Minibinder design against a bacterial putative pre-16S rRNA nuclease

The target was a putative pre-16S rRNA nuclease from bacteria.

Target sequence: MGDLGRVMALDVGDARIGVAFSDPLRVIASPHGVVKAAPRAVALAELKRMAAEREAVLVVAGLPLESSGDEGPQAAKVRAFMEEFSREIPLPVVLQDERLTTVSAERVLISANMRRENRRGVVDKVAAAHILQAWLDRAASRRAAAE

Starting minibinder sequence: QKIELDKGKIKVYVYFAVEKTLKVERVEVFDLKGNKNGIGVFRLDGKDTLILRVIRDGDDIIVRVALYVKKDLTEKEKDEKVKLVKEFVEKLLQ

A model of the two together, with the target as the first chain:
């Protein structure tokens, strides 16, 4: 019933962070951009600016669990990053289990004239969009069931 | 608003929002006829932006539709838009 608002999604990697945003009614996820992961203070400042510019109200970050369901080194890195994120950016954060995303075949790539040096960045922001779309679909299903 | 099609096998949920400056990045649509999950961005009547997500849930199809309009609509106007969305989705999924 209440207003929804854009959701920002992050695919936190060692070198780069992929960024995606939803539409305000949370129906689709769209790839947005890529941020260098280091230096961390610079990365957080850029993410804060992006979130403010798009008026995001919630952040979803992918949590790369091992196939067993255990948290490995990558999940620990993501948790540490998102804890620091939360100290600097006052938005609710949800961690999304990446094992539950099966949308590897969706083609959400922006076909606009992308430079070759940005090809890896395109993959990163598409991954963020996949994480977000899975979350959006599940959240919508929960809302429909509750109504 | 909710619409049921094909004896309840297709459930369409329509949401409205006023958005004067919506930026919509191009999203490529693949196979919306129920073979796979899909995403679409369309112009309805040349003014409104219709965004839709199609998901298969077993034998059922769920369609979530965001309709972005330029001004608040009366309930009657919303009903008229819902009828247009229903027709659009029926053609799209045939």
């Amino acid at each position: 019933m209440g207003d929804l608002g854009r959701v920002m999604a992050l695919d936190v990697g060692d070198a780069r962070i992929g960024v995606a945003f939803s539409d305000p009614l949370r129906v689709i996820a769209s790839p947005h951009g890529v941020v260098k992961a280091a230096p961390r203070a610079v990365a957080l400042a850029e993410l804060k600016r992006m979130a403010a510019e798009r008026e995001a109200v919630l952040v979803v970050a992918g949590l790369p669990l091992e196939s067993s369901g255990d948290e490995g080194p990558q999940a620990a890195k993501v948790r540490a990053f998102m804890e620091e994120f939360s100290r600097e950016i006052p938005l609710p954060v949800v961690l999304q289990d990446e094992r539950l995303t099966t949308v590897s075949a969706e083609r959400v790539l922006i076909s606009a004239n992308m430079r070759r040096e940005n090809r890896r960045g395109v993959v990163d922001k598409v991954a963020a969009a996949h994480i977000l779309q899975a979350w959006l679909d599940r959240a919508a299903s929960r809302r429909a069931a509750a109504e | 608003q909710k619409i049921e099609l094909d004896k309840g096998k297709i459930k369409v949920y329509v949401y409205f929002a006023v958005e004067k400056t919506l930026k919509v990045e191009r999203v490529e649509v693949f196979d919306l006829k129920g073979n796979k999950n899909g995403i679409g961005v369309f112009r309805l009547d040349g003014k409104d932006t219709l965004i839709l997500r199609v998901i298969r849930d077993g034998d059922d199809i769920i369609v979530r539709v965001a309709l972005y309009v330029k001004k608040d609509l009366t309930e009657k106007e919303k009903d008229e838009k819902v009828k247009l969305v229903k027709e659009f989705v029926e053609k799209l999924l045939q």

All structures and binding changes described here were computed predictions, not laboratory measurements.

The first candidate put F16K/Y68R into the starting design, and with these mutations the binder's predicted hold on the target loosened greatly. Binder Y68, on strand 5, had lain against target D23, P24 and L25, hydrogen bonding to D23 and the L25 backbone, while F16 on strand 2 only grazed target L25. The variant could not be placed reliably, so its contacts were unknown, but arginine may have been a poor substitute for the ring and its hydroxyl. The starting design remained the template, meaning the best design so far and the basis for the next candidate.

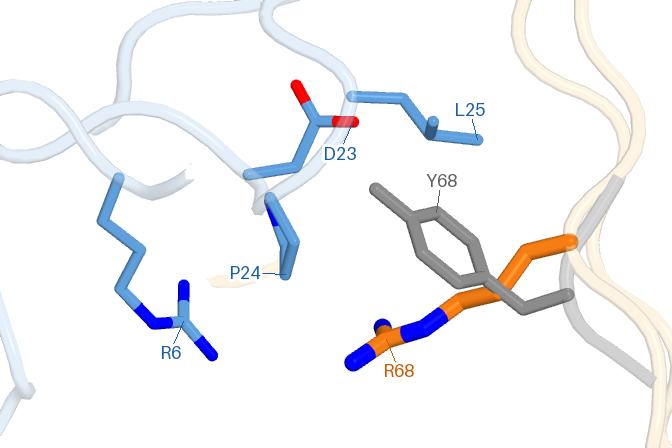
Y68R laid onto the template's pose, with the old side chain gray, the new one orange and target R6, D23, P24 and L25 blue. The close-ups each come from a single predicted structure, whose polar contacts are dashed; the text follows the consensus of the predictions, so the two can differ.

In silico, the affinity of the F30K/R53N candidate declined steeply relative to the template. Binder R53, on strand 4, had rested on target Q133 and formed a salt bridge with target D137, whereas loop residue F30 hardly reached target E106. No dependable complex emerged, and the pair was dropped. Asparagine is short and neutral, so loss of the salt bridge was a plausible cause.

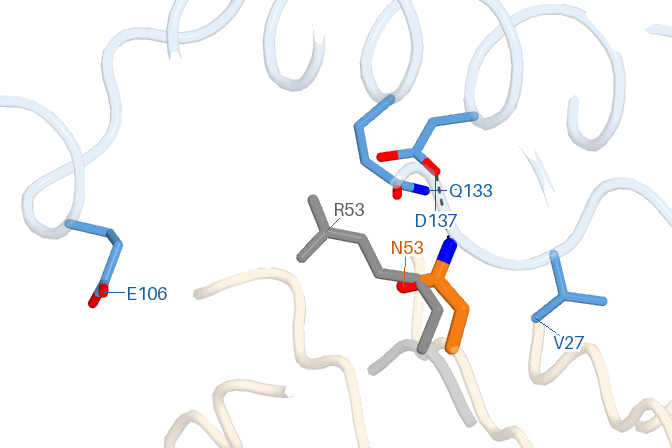
R53N with target V27, E106, Q133 and D137.

In the Y15E/A66G candidate, predicted recognition of the target was better. On binder strand 2, E15 lay against target L25 as the tyrosine had. On strand 5, G66 kept only a trace of alanine's contact with target L25 and V27. Nearby, binder R64 gained a hydrogen bond to the target R26 backbone and contact with target V27, though it also approached the like charge of target R143. The smaller residues may have let R64 settle closer, but neither could be credited alone. This became the template.

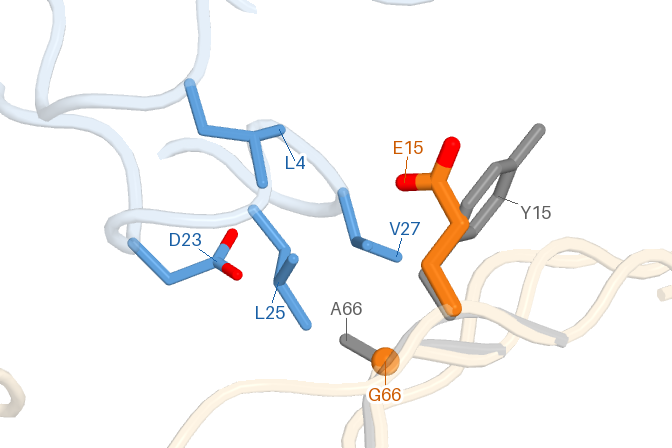
Y15E/A66G with target L4, D23, L25 and V27.

The E15S/Y68N candidate showed far poorer predicted binding and was discarded. Both binder positions had touched target L25, and the variant had no trustworthy placement. Serine and asparagine were probably too small to cover that leucine, and asparagine too short to reach the tyrosine's hydrogen bond partners.

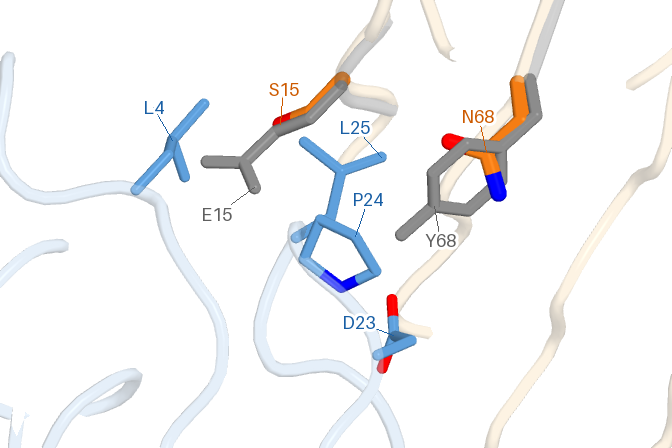
E15S/Y68N laid onto the template's pose, with target L4, D23, P24 and L25.

Carrying K2R/R26T/L32V/I51L, the binder was predicted to bind better than the template. On strand 1, R2 formed a salt bridge with target E147, where lysine had made no lasting contact. On strand 4, L51 kept isoleucine's contacts with target D23, V27 and I28. In the binder's loops, position 26 went from brushing target S30 and P31 to brushing only S30, and position 32 stayed clear of the target. The salt bridge may have helped, but the binder also shifted position. All four mutations were carried forward.

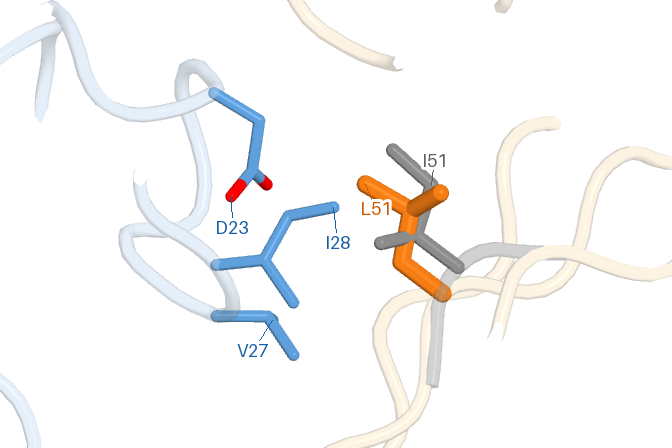
I51L with target D23, V27 and I28.

With F16R/I55L present, the binder's modelled hold weakened sharply, and the template stood. Binder I55, on strand 4, had leaned on target D137, while F16 skimmed target M1, G2 and L25. The new arrangement was uncertain. Because side chains alternate sides along a strand, F16 probably faced the binder's core, where a charge would be costly, though I55L could also have contributed.

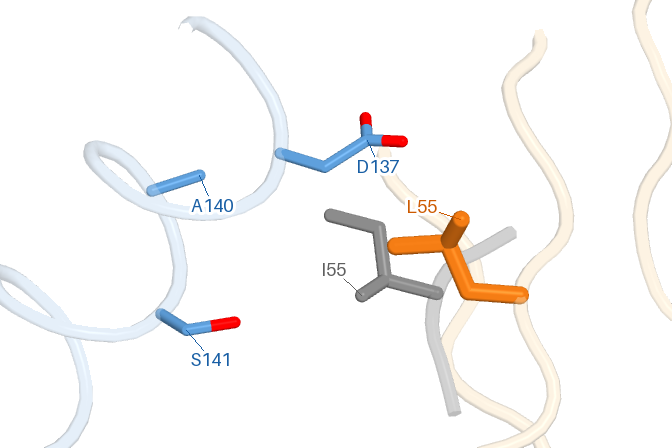
I55L with target D137, A140 and S141.

The computed affinity of the E28H/L52K candidate fell far below the template's. Binder loop residue E28 had lacked a steady partner, and L52 on strand 4 had only grazed target V27 and I28. The variant found no convincing position and was set aside. Lying between the target-facing L51 and R53, the lysine probably pointed inward and may have disturbed the fold.

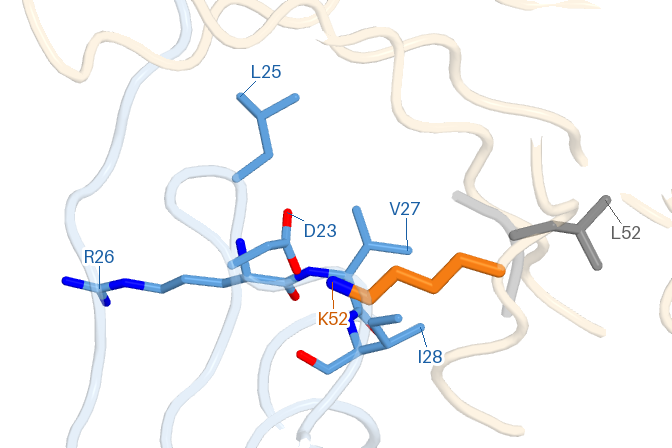
L52K laid onto the template's pose, with target D23, L25, R26, V27 and I28.

In the A17V/E28A candidate, predicted recognition was much poorer, and neither mutation was kept. Binder A17, on strand 2, had sat against target L25, while E28 made no stable contact. A branched valine may have crowded the leucine, but there was no reliable complex to confirm this.

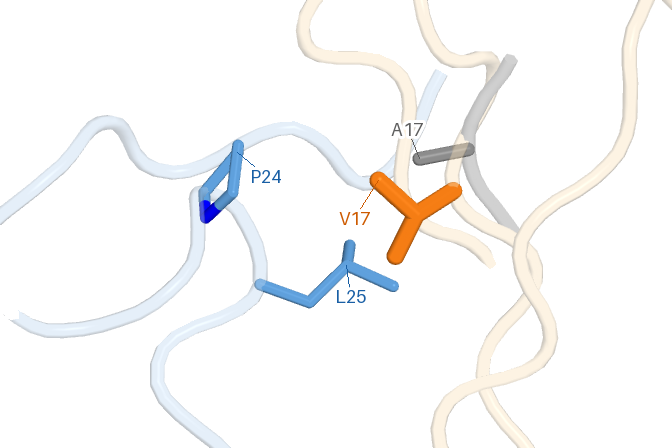
A17V laid onto the template's pose, with target P24 and L25.

The L51M/L67E candidate showed much weaker modelled binding and was dropped. Binder L51 had fitted against target D23, V27 and I28, and L67 on strand 5 had scarcely met target L25. The new contacts could not be resolved. Glutamate may have put a charge on the sheet's inner face, although the flexible methionine could not be cleared of blame.

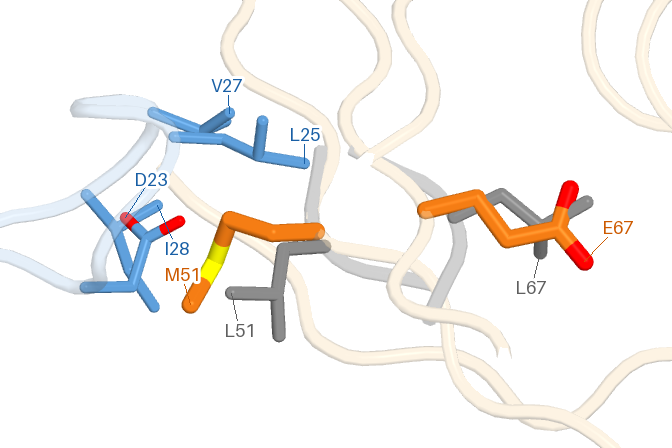
L51M/L67E laid onto the template's pose, with target D23, L25, V27 and I28.

Carrying A17V/E25Y/F30L/R53I, the binder was expected to bind far worse than the template, which was retained. The mutations removed the charges behind the salt bridges from binder loop residue E25 to target R54 and from binder R53 to target D137. They also enlarged A17 beside target L25, while F30 had no regular contact to lose. With no credible placement, these possible causes could not be separated.

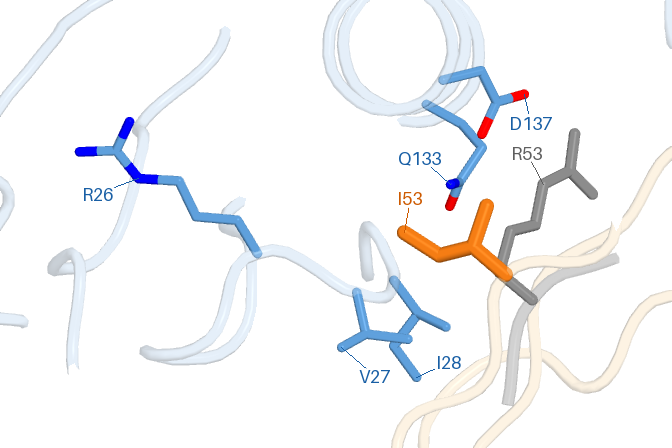
R53I laid onto the template's pose, with target R26, V27, I28, Q133 and D137.

Given T21Y/K23W/V27Q/L52V, the binder's predicted hold loosened. Binder loop position 21 lost its backbone hydrogen bond to target R6. Binder K23 had bonded to the target E53 backbone near the like charge of target R54, whereas W23 bonded through its own backbone to target R6 and lay against target F21, S30, H32 and R54. Binder position 27 stayed free, and V52 still only grazed target V27 and I28. The salt bridge from binder R2 to target E147 disappeared. The tryptophan's added contact apparently did not offset the other changes, and the set was discarded.

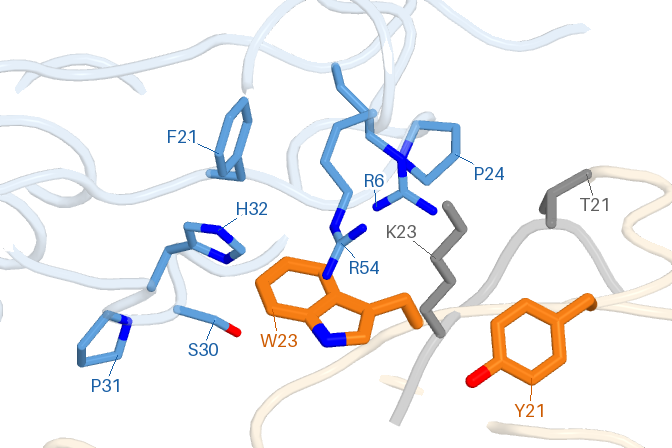
T21Y/K23W with target R6, F21, S30, H32 and R54.

In silico, the affinity of the I39V/Y68F candidate declined relative to the template, which stayed in place. On binder strand 3, V39 kept isoleucine's contact with target I28 but not with Q133. Binder F68 still covered target D23, P24 and L25 but lacked the tyrosine's hydrogen bonds, and binder R64 lost its bond to the target L25 backbone. This suggested that the hydroxyl mattered, although Y68F was not tested alone.

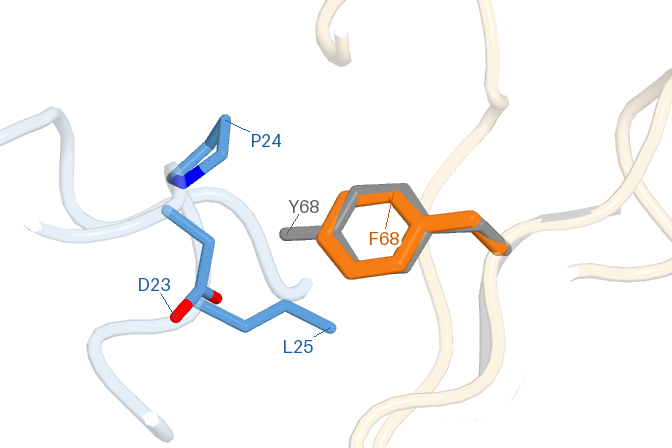
Y68F with target D23, P24 and L25.

In the I55D/R64V candidate, computed recognition was far poorer. Binder D55 found a salt bridge with target R107 but put a negative charge beside target D137, where isoleucine had rested. Binder V64 lost arginine's hydrogen bonds to the target L25 and R26 backbone and only skimmed target V27, A140 and R143. The binder shifted, its R53 leaving target Q133 and bonding to the target V27 backbone. Repulsion and lost anchoring probably outweighed the gains, and the pair was not kept.

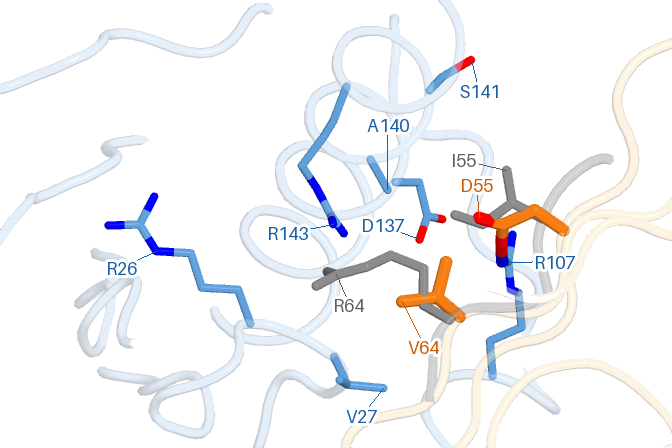
I55D/R64V with target R26, V27, R107, D137, A140 and R143.

The E25Y/R64I candidate showed far poorer predicted binding and was set aside. Its placement was unclear, but tyrosine could not reproduce binder E25's salt bridge with target R54, and isoleucine had no side-chain donors to replace R64's bonds to the target backbone. Either loss may have contributed.

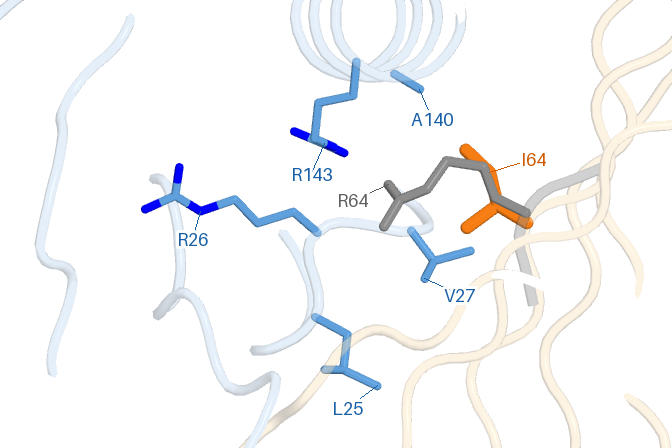
R64I laid onto the template's pose, with target L25, R26, V27, A140 and R143.

Carrying I39S/I62F, the binder was predicted to bind better than the template. Binder S39 still touched target I28 but not Q133, and F62 on strand 5 gave up isoleucine's contacts with target S141 and A144. The salt bridge from binder R2 to target E147 also went. These losses did not explain the gain. However, the binder moved, bringing its V24 onto target I28, its V27 onto target P31 and its E25 backbone into a hydrogen bond with target S30. Closer seating of that loop may have been the benefit, and both mutations were kept.

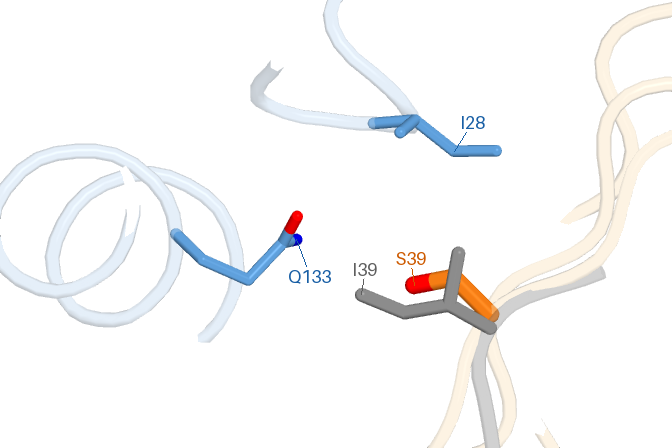
I39S with target I28 and Q133.

This design, K2R/Y15E/R26T/L32V/I39S/I51L/I62F/A66G, was the best overall, with a confidently modelled interface and far better predicted binding than the start.

Final sequence: QRIELDKGKIKVYVEFAVEKTLKVETVEVFDVKGNKNGSGVFRLDGKDTLLLRVIRDGDDIFVRVGLYVKKDLTEKEKDEKVKLVKEFVEKLLQ

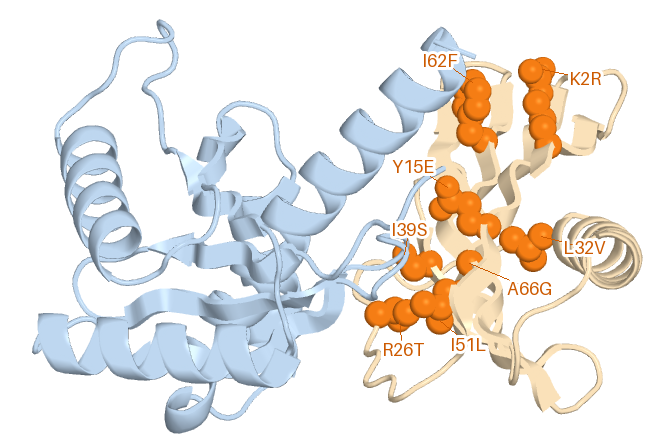
The final complex, with the target pale blue, the binder pale orange and side chains that differ from the start as orange spheres.

Overall, the predictions favored a binder that covered the target's D23 to I28 loop and hydrogen bonded to its backbone, although mutations always came in groups and individual roles were inferred. At that loop they favored tyrosine at binder position 68, arginine at 64, an aliphatic residue at 51 and a small one at 17, with E15 and G66 as a pair. Against the target helix bearing Q133 and D137, they favored arginine at 53 and isoleucine at 55. The best design also laid binder residues 24 to 28 across target I28, S30, P31, A129 and H130, keeping glutamate at 25. The predictions disfavored candidates that replaced binder Y68, R64 or R53, put an acid beside target D137, or introduced charge at the probably inward-facing binder positions 16, 52 and 67.